Researcher: What surface does this nanobody cover on its target, a DUF1871 family protein from Bacillaceae?

The target sequence is MKRLALPIVTKHINQWDPEYLLELGAPDDEYEYEIKQIVKAVLESKDEIEVAEAIQDTFRRAFDREYDYEECHTIAAKIWKELYE

The starting binder is EVQLVESGGGLVQPGGSLRLSCAASGRTISNYVFGWFRQAPGKGRELVASISAHRNRKYYPDSVEGRFTISRDNAKRMVYLQMNSLRAEDTAVYYCAAKEVGPGEPSEAYWGQGTQVTVSS

Structure prediction before any mutation:
Amino acid sequence: MKRLALPIVTKHINQWDPEYLLELGAPDDEYEYEIKQIVKAVLESKDEIEVAEAIQDTFRRAFDREYDYEECHTIAAKIWKELYE
Amino acid sequence: EVQLVESGGGLVQPGGSLRLSCAASGRTISNYVFGWFRQAPGKGRELVASISAHRNRKYYPDSVEGRFTISRDNAKRMVYLQMNSLRAEDTAVYYCAAKEVGPGEPSEAYWGQGTQVTVSS
């Protein structure tokens, strides 16, 4: 559900912090735009592979650099598992 | 490896302005996130501005929002902090810090030596 997905995606994206913004001290809503895009994608995805691609695409667009697929897949797997528990 | 040197600190009256500079040497800075921190005597180190490596996404705490502006010039390897409407409570040593983002193993953050800002009548 959208409500359940938001806190789950938020947790895992913020723990990942691939731009080190939170480590430097930005607040926990720093990635909220990216998180909202990923929540939308999670609710439309058939599997964790599609979620991984959505994470990768969302962050590439937001930060204008390439993200490692396996790194994104690791995050996607955690999100997917928690949603289907 | 990146070395960071802050400059531009000094003595200024309340309501005044200063522009701090952080000169980076060693490498290009396009893949680095930067932050400005300050530490007053007897207090902890506080983030006052950050700027992302790409797309210049900026953050400011409420205490300085609207008064401080971070910017970067990757070609000159410079990061700046424009401080306006300065108050006595802004008195601190200001530090520039940087961390590389991107593929590969995480690295330690780099810190400058700091520059003193004193806001006093």

Modeller: It covers two stretches of loop and helix, one within Pro18 to Glu34 and the other from Arg61 to Arg65. All structures and outcomes here are computed, not measured. Numbering is sequential along each chain, with no antibody scheme.

The binder's CDR2 loop meets target Glu30, Glu34 and the region around Phe63, while CDR3 covers Glu19, Tyr20 and Glu23. CDR1 and the framework rest against target Leu24 and Gly25.

Researcher: Does p.Pro103Thr, in the binder's CDR3, raise, lower or preserve binding?

Modeller: It raises predicted binding greatly and becomes the baseline, the design that later candidates build on. Pro103 grazes target Arg65, whereas threonine has no lasting contact. Elsewhere, binder Leu47 gains contact with target Leu24, and the backbone of binder Ser107 hydrogen-bonds to target Tyr20. Removing proline's constraint may let the loop settle differently.

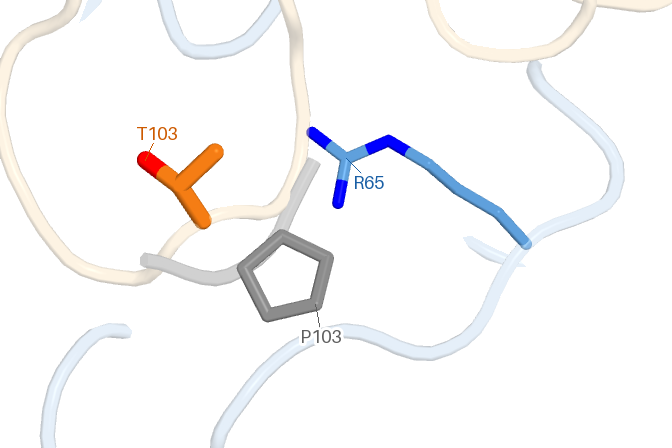
Binder p.Pro103Thr beside target Arg65, with the old side chain gray, the new one orange and the target blue. Each close-up shows one of several predicted models, with close polar atoms joined by dashes; only those that persist from model to model count as bonds in the text.

Researcher: Is p.Gly104Pro, next door, likely to be harmful?

Modeller: No, it is predicted to be beneficial, and it is carried forward. Neither residue touches the target steadily, and the two contacts just gained disappear, so contacts don't explain the improvement. Proline might stiffen the loop in a useful shape.

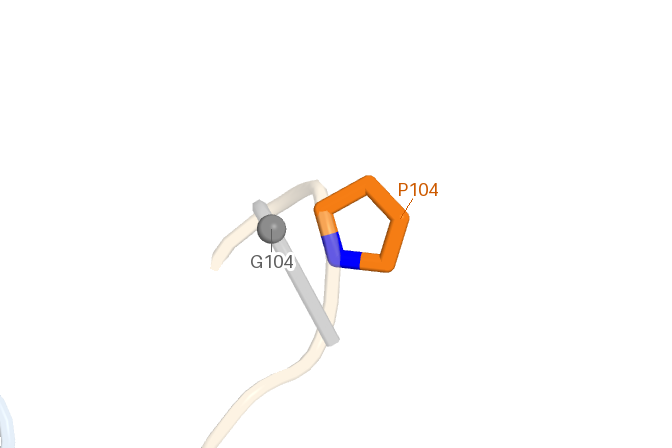
Binder p.Gly104Pro, with no target residue near enough to draw.

Researcher: Would you expect p.Val101His in CDR3 to loosen the hold?

Modeller: Yes, the modelled hold loosens sharply, so the baseline stays. Val101 lies against target Glu19, Tyr20 and Arg65. With histidine, the binder cannot be placed reliably. A larger, polar ring may fit poorly where compact valine sits.

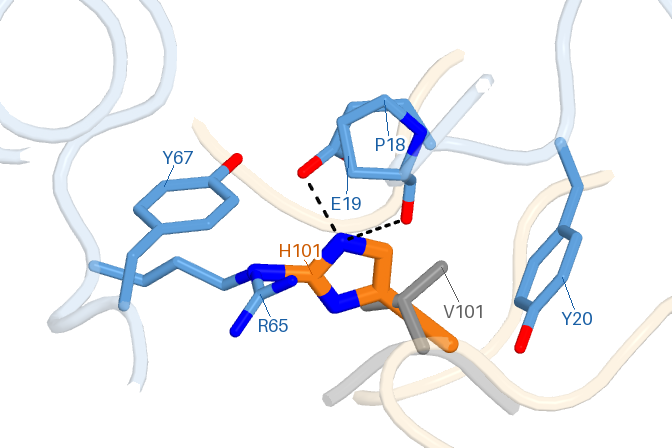
Binder p.Val101His with target Pro18, Glu19, Tyr20, Arg65 and Tyr67.

Researcher: A quick check on p.Arg57Ile in CDR2: gain, loss or wash?

Modeller: A large predicted loss. Arg57 forms salt bridges with target Glu30 and Glu34, hydrogen-bonds to the Glu30 backbone and leans on Phe63. The candidate has no dependable binding geometry, plausibly because isoleucine offers that acidic patch neither charge nor side-chain hydrogen bonds.

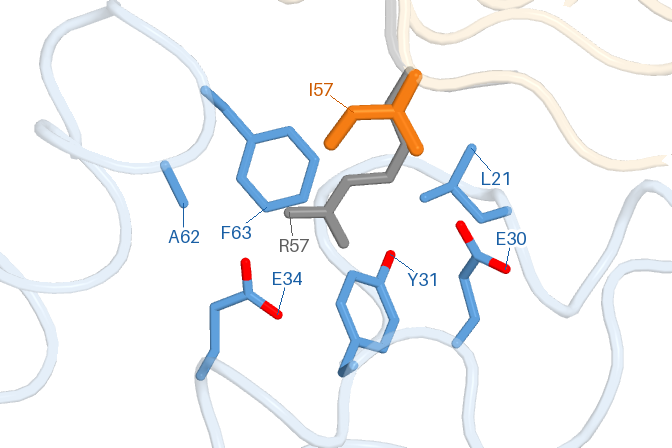
Binder p.Arg57Ile with target residues including Glu30, Glu34 and Phe63.

Researcher: Good or bad for binding: p.His54Thr in CDR2 with p.Pro106Leu in CDR3?

Modeller: Very bad, by prediction. In the baseline, His54 hydrogen-bonds to the backbone of target Phe63 and rests against Arg65, while Pro106 brushes target Tyr20. The candidate's placement is uncertain, and I cannot divide the blame between its substitutions.

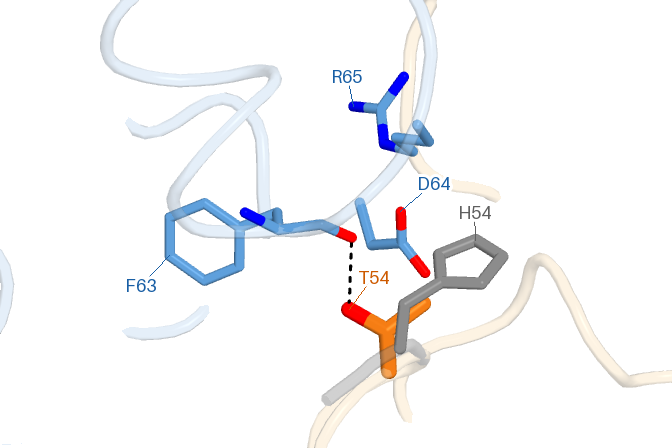
Binder p.His54Thr with target Phe63, Asp64 and Arg65.

Researcher: Is the p.Pro106Ala candidate a stronger binder?

Modeller: No, it is predicted to be far weaker. Proline's light touch on target Tyr20 goes, and alanine makes no stable contact. That is little contact to lose for such a drop, suggesting that the proline ring also shapes CDR3.

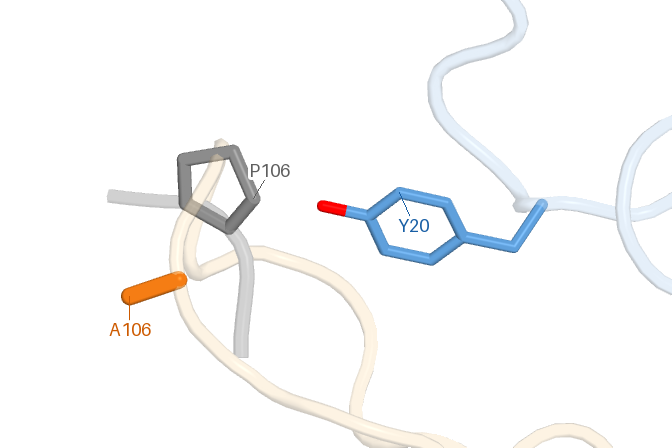
Binder p.Pro106Ala with target Tyr20.

Researcher: Does p.Ala109Thr in CDR3 raise, lower or preserve binding?

Modeller: It raises computed binding and joins the baseline. Alanine has no persistent target contact, while threonine just reaches target Glu23. A somewhat larger, polar side chain may suit that acidic neighbour, though so faint a contact is a thin explanation.

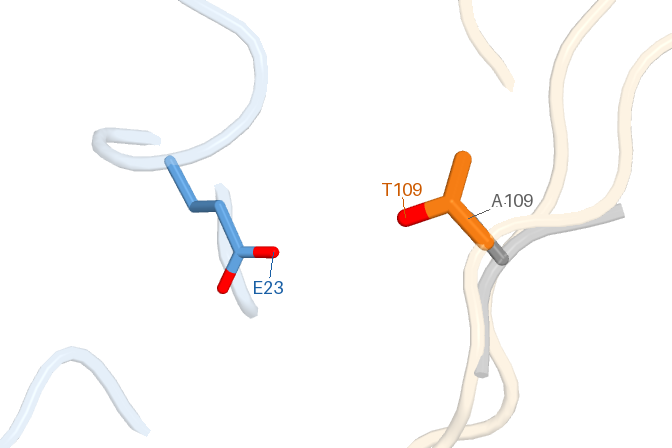
Binder p.Ala109Thr with target Glu23.

Researcher: Is p.Arg57Lys likely to be harmful?

Modeller: Yes, it is predicted to be very harmful. Lysine keeps the positive charge, yet no trustworthy arrangement of the complex emerges. Charge alone seems insufficient: arginine's broad, flat guanidinium group can donate hydrogen bonds in several directions, which may be necessary to engage target Glu30 and Glu34 together.

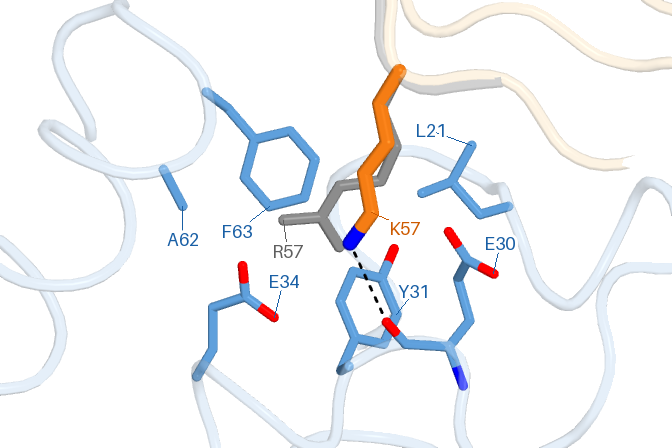
Binder p.Arg57Lys with target residues including Glu30, Glu34 and Phe63.

Researcher: Would you expect p.Gly35Ile in CDR1 with p.Arg55His in CDR2 to loosen the hold?

Modeller: Yes, the expected hold is much looser. Gly35 lightly meets target Leu24, and Arg55 lies along target Phe63 and Asp64. The new contacts cannot be read with confidence. Isoleucine might crowd a space that suits glycine, but neither substitution is isolated here.

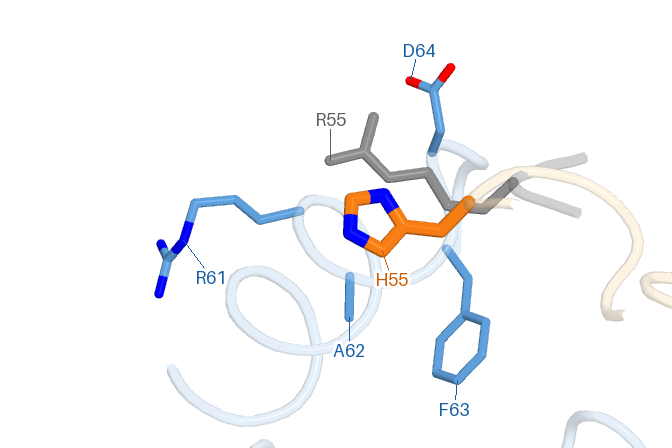
Binder p.Arg55His with target Arg61, Ala62, Phe63 and Asp64.

Researcher: What about p.Pro106Ser: gain, loss or wash?

Modeller: A predicted loss, though milder than with alanine. Serine also gives up the glancing contact with target Tyr20. Both small replacements, polar and nonpolar, fall short, which fits a role for proline's restricted backbone.

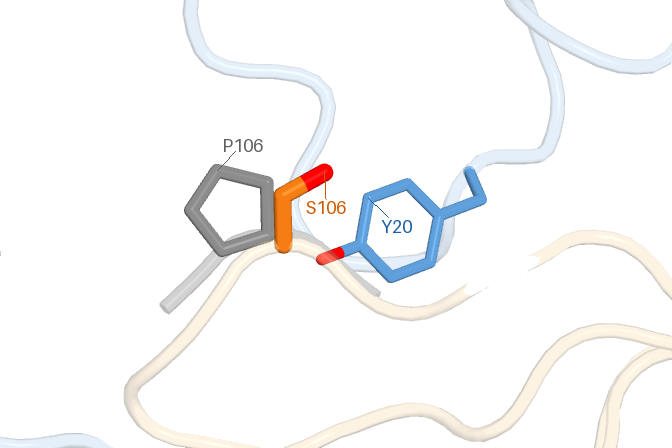
Binder p.Pro106Ser with target Tyr20.

Researcher: Good or bad: p.Ser52Met with p.Arg57Trp, both in CDR2?

Modeller: Very bad for modelled binding. Ser52 sits at the edge of contact with target Glu19, Leu21 and Phe63, and Arg57 supplies the salt bridges. The candidate finds no convincing position on the target. Methionine may be too bulky, and tryptophan cannot form salt bridges; either or both could be responsible.

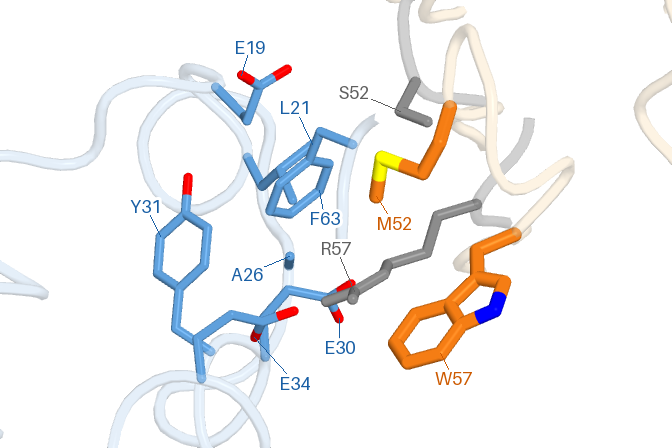
Binder p.Arg57Trp and p.Ser52Met with target residues including Glu19, Leu21, Glu30, Glu34 and Phe63.

Researcher: Is the candidate with p.Tyr59Phe in CDR2 and p.Pro106Asn a stronger binder?

Modeller: No, it is computed to be much weaker. Phenylalanine keeps tyrosine's contacts with target Ala26 and Pro27, while asparagine loses the touch on target Tyr20. Binder Arg55 gains a hydrogen bond to the backbone of target Arg61, which evidently doesn't compensate. Losing Pro106 fits the earlier results, but the missing tyrosine hydroxyl could matter too.

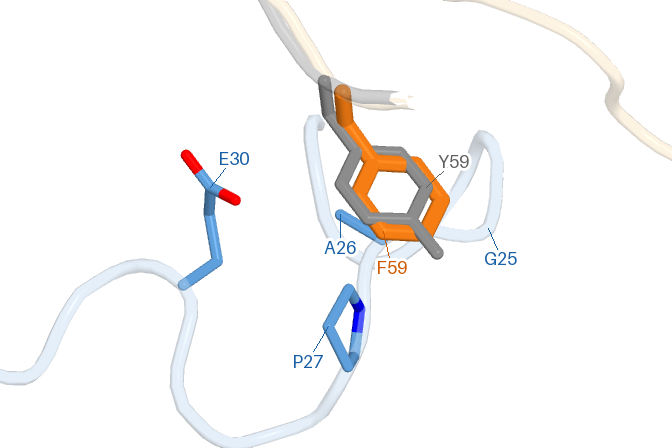
Binder p.Tyr59Phe with target Gly25, Ala26, Pro27 and Glu30.

Researcher: Does p.Arg55Gly raise, lower or preserve binding?

Modeller: It roughly preserves predicted binding, and the baseline keeps arginine. Glycine loses the contacts with target Phe63 and Asp64, but binder Asn56 now meets Phe63 and hydrogen-bonds to the backbone of target Ala62. The neighbour appears to compensate, so a residue in contact need not be indispensable.

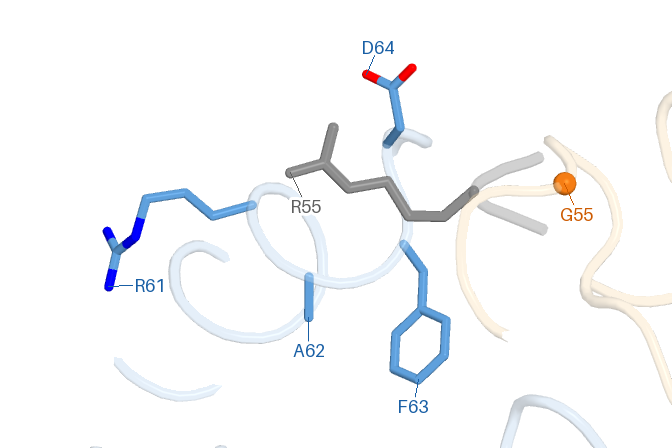
Binder p.Arg55Gly with target Arg61, Ala62, Phe63 and Asp64.

Researcher: Is p.Val33Leu in CDR1 likely to be harmful?

Modeller: Yes, severely so in the prediction. Valine touches target Leu24, and leucine reaches Tyr20 as well. Binder His54 gains contact with target Phe63, and binder Arg55 a hydrogen bond to the target Arg61 backbone, while binder Lys99 loses its packing against target Glu23. The longer side chain may disturb the surrounding fit, despite the added contacts.

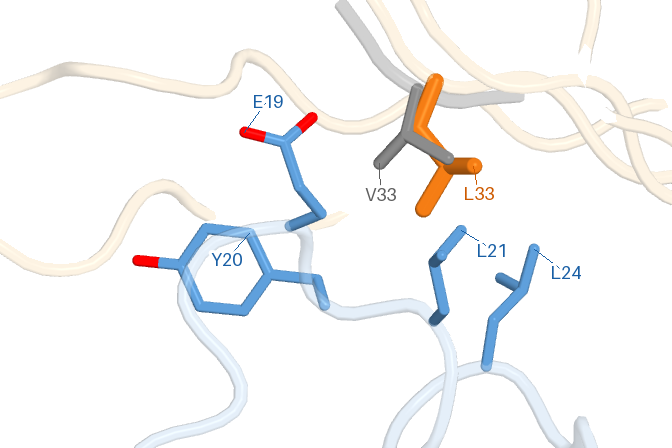
Binder p.Val33Leu with target Glu19, Tyr20, Leu21 and Leu24.

Researcher: Would you expect p.Arg57Lys together with p.Ser107Gly in CDR3 to loosen the hold?

Modeller: Yes, the predicted hold loosens greatly. In the current baseline, the Ser107 backbone again hydrogen-bonds to target Tyr20, and Arg57 engages the target glutamates. The candidate's geometry is too uncertain to say what survives. Lysine alone already does comparable damage, so this says little about glycine.

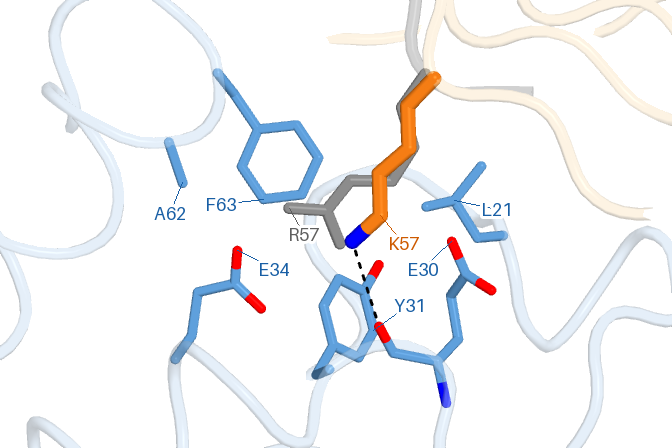
Binder p.Arg57Lys with target residues including Glu30, Tyr31, Glu34 and Phe63.

Researcher: A check on p.Asn56Gly in CDR2 with p.Lys99Ile in CDR3: gain, loss or wash?

Modeller: A predicted gain, and both enter the baseline. Lys99 lies against target Tyr20 and Glu23, forming a salt bridge with the latter. Isoleucine gives up Glu23 and nestles against Tyr20 and Leu24, a plausible hydrophobic match.

Position 56 has no steady contact before or after, but binder Arg55 gains hydrogen bonds to the backbones of target Arg61 and Ala62, perhaps because glycine lets CDR2 adjust. Binder Ser107 also gains packing against target Tyr20 as binder Val101 loses it. Neither substitution can take sole credit.

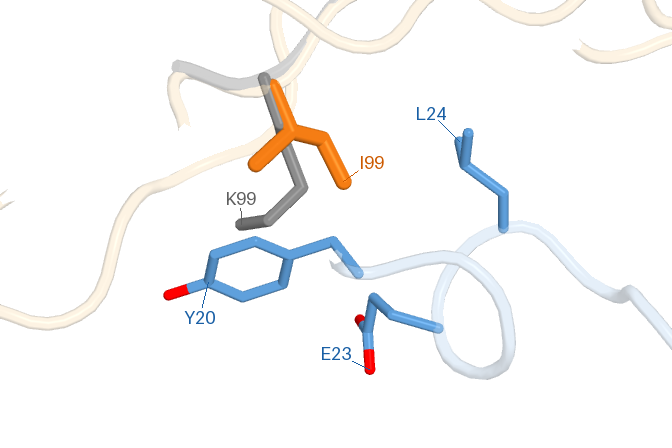
Binder p.Lys99Ile with target Tyr20, Glu23 and Leu24.

Researcher: Which design comes out best overall?

Modeller: The one carrying p.Asn56Gly, p.Lys99Ile, p.Pro103Thr, p.Gly104Pro and p.Ala109Thr. It is predicted to be far better than the start, and its interface is modelled with confidence.

Its sequence is EVQLVESGGGLVQPGGSLRLSCAASGRTISNYVFGWFRQAPGKGRELVASISAHRGRKYYPDSVEGRFTISRDNAKRMVYLQMNSLRAEDTAVYYCAAIEVGTPEPSETYWGQGTQVTVSS

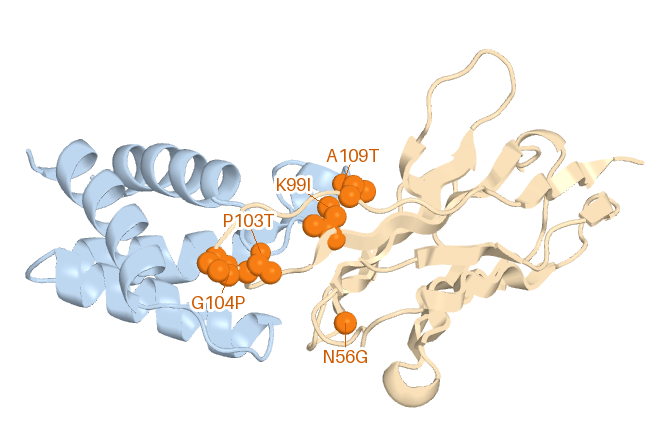
The whole final complex, with the target pale blue, the binder pale orange and side chains that differ from the start as orange spheres.

Researcher: So what does this target want from a binder?

Modeller: The predictions favor arginine at binder position 57, facing target Glu30 and Glu34. Around target Tyr20 and Leu24, they favor closely fitting hydrophobic side chains: binder Val33, Phe37 and Ile99, the last assessed only alongside Gly56. Compact binder Val101 suits the space by target Glu19 and Arg65.

Binder Ser52, His54 and Arg55 cover the target's Phe63 region, although position 55 tolerates glycine when Asn56 is present. Binder Leu47 and Tyr59 cover target Gly25 to Pro27, and binder Ser107 offers target Tyr20 a backbone hydrogen bond. In CDR3, the predictions also favor Thr103, Pro104, Pro106 and Thr109, which have little direct contact and may act through loop shape.

They disfavor replacing binder Arg57, even with lysine, giving up Pro106, or enlarging Val33 to leucine or Val101 to histidine.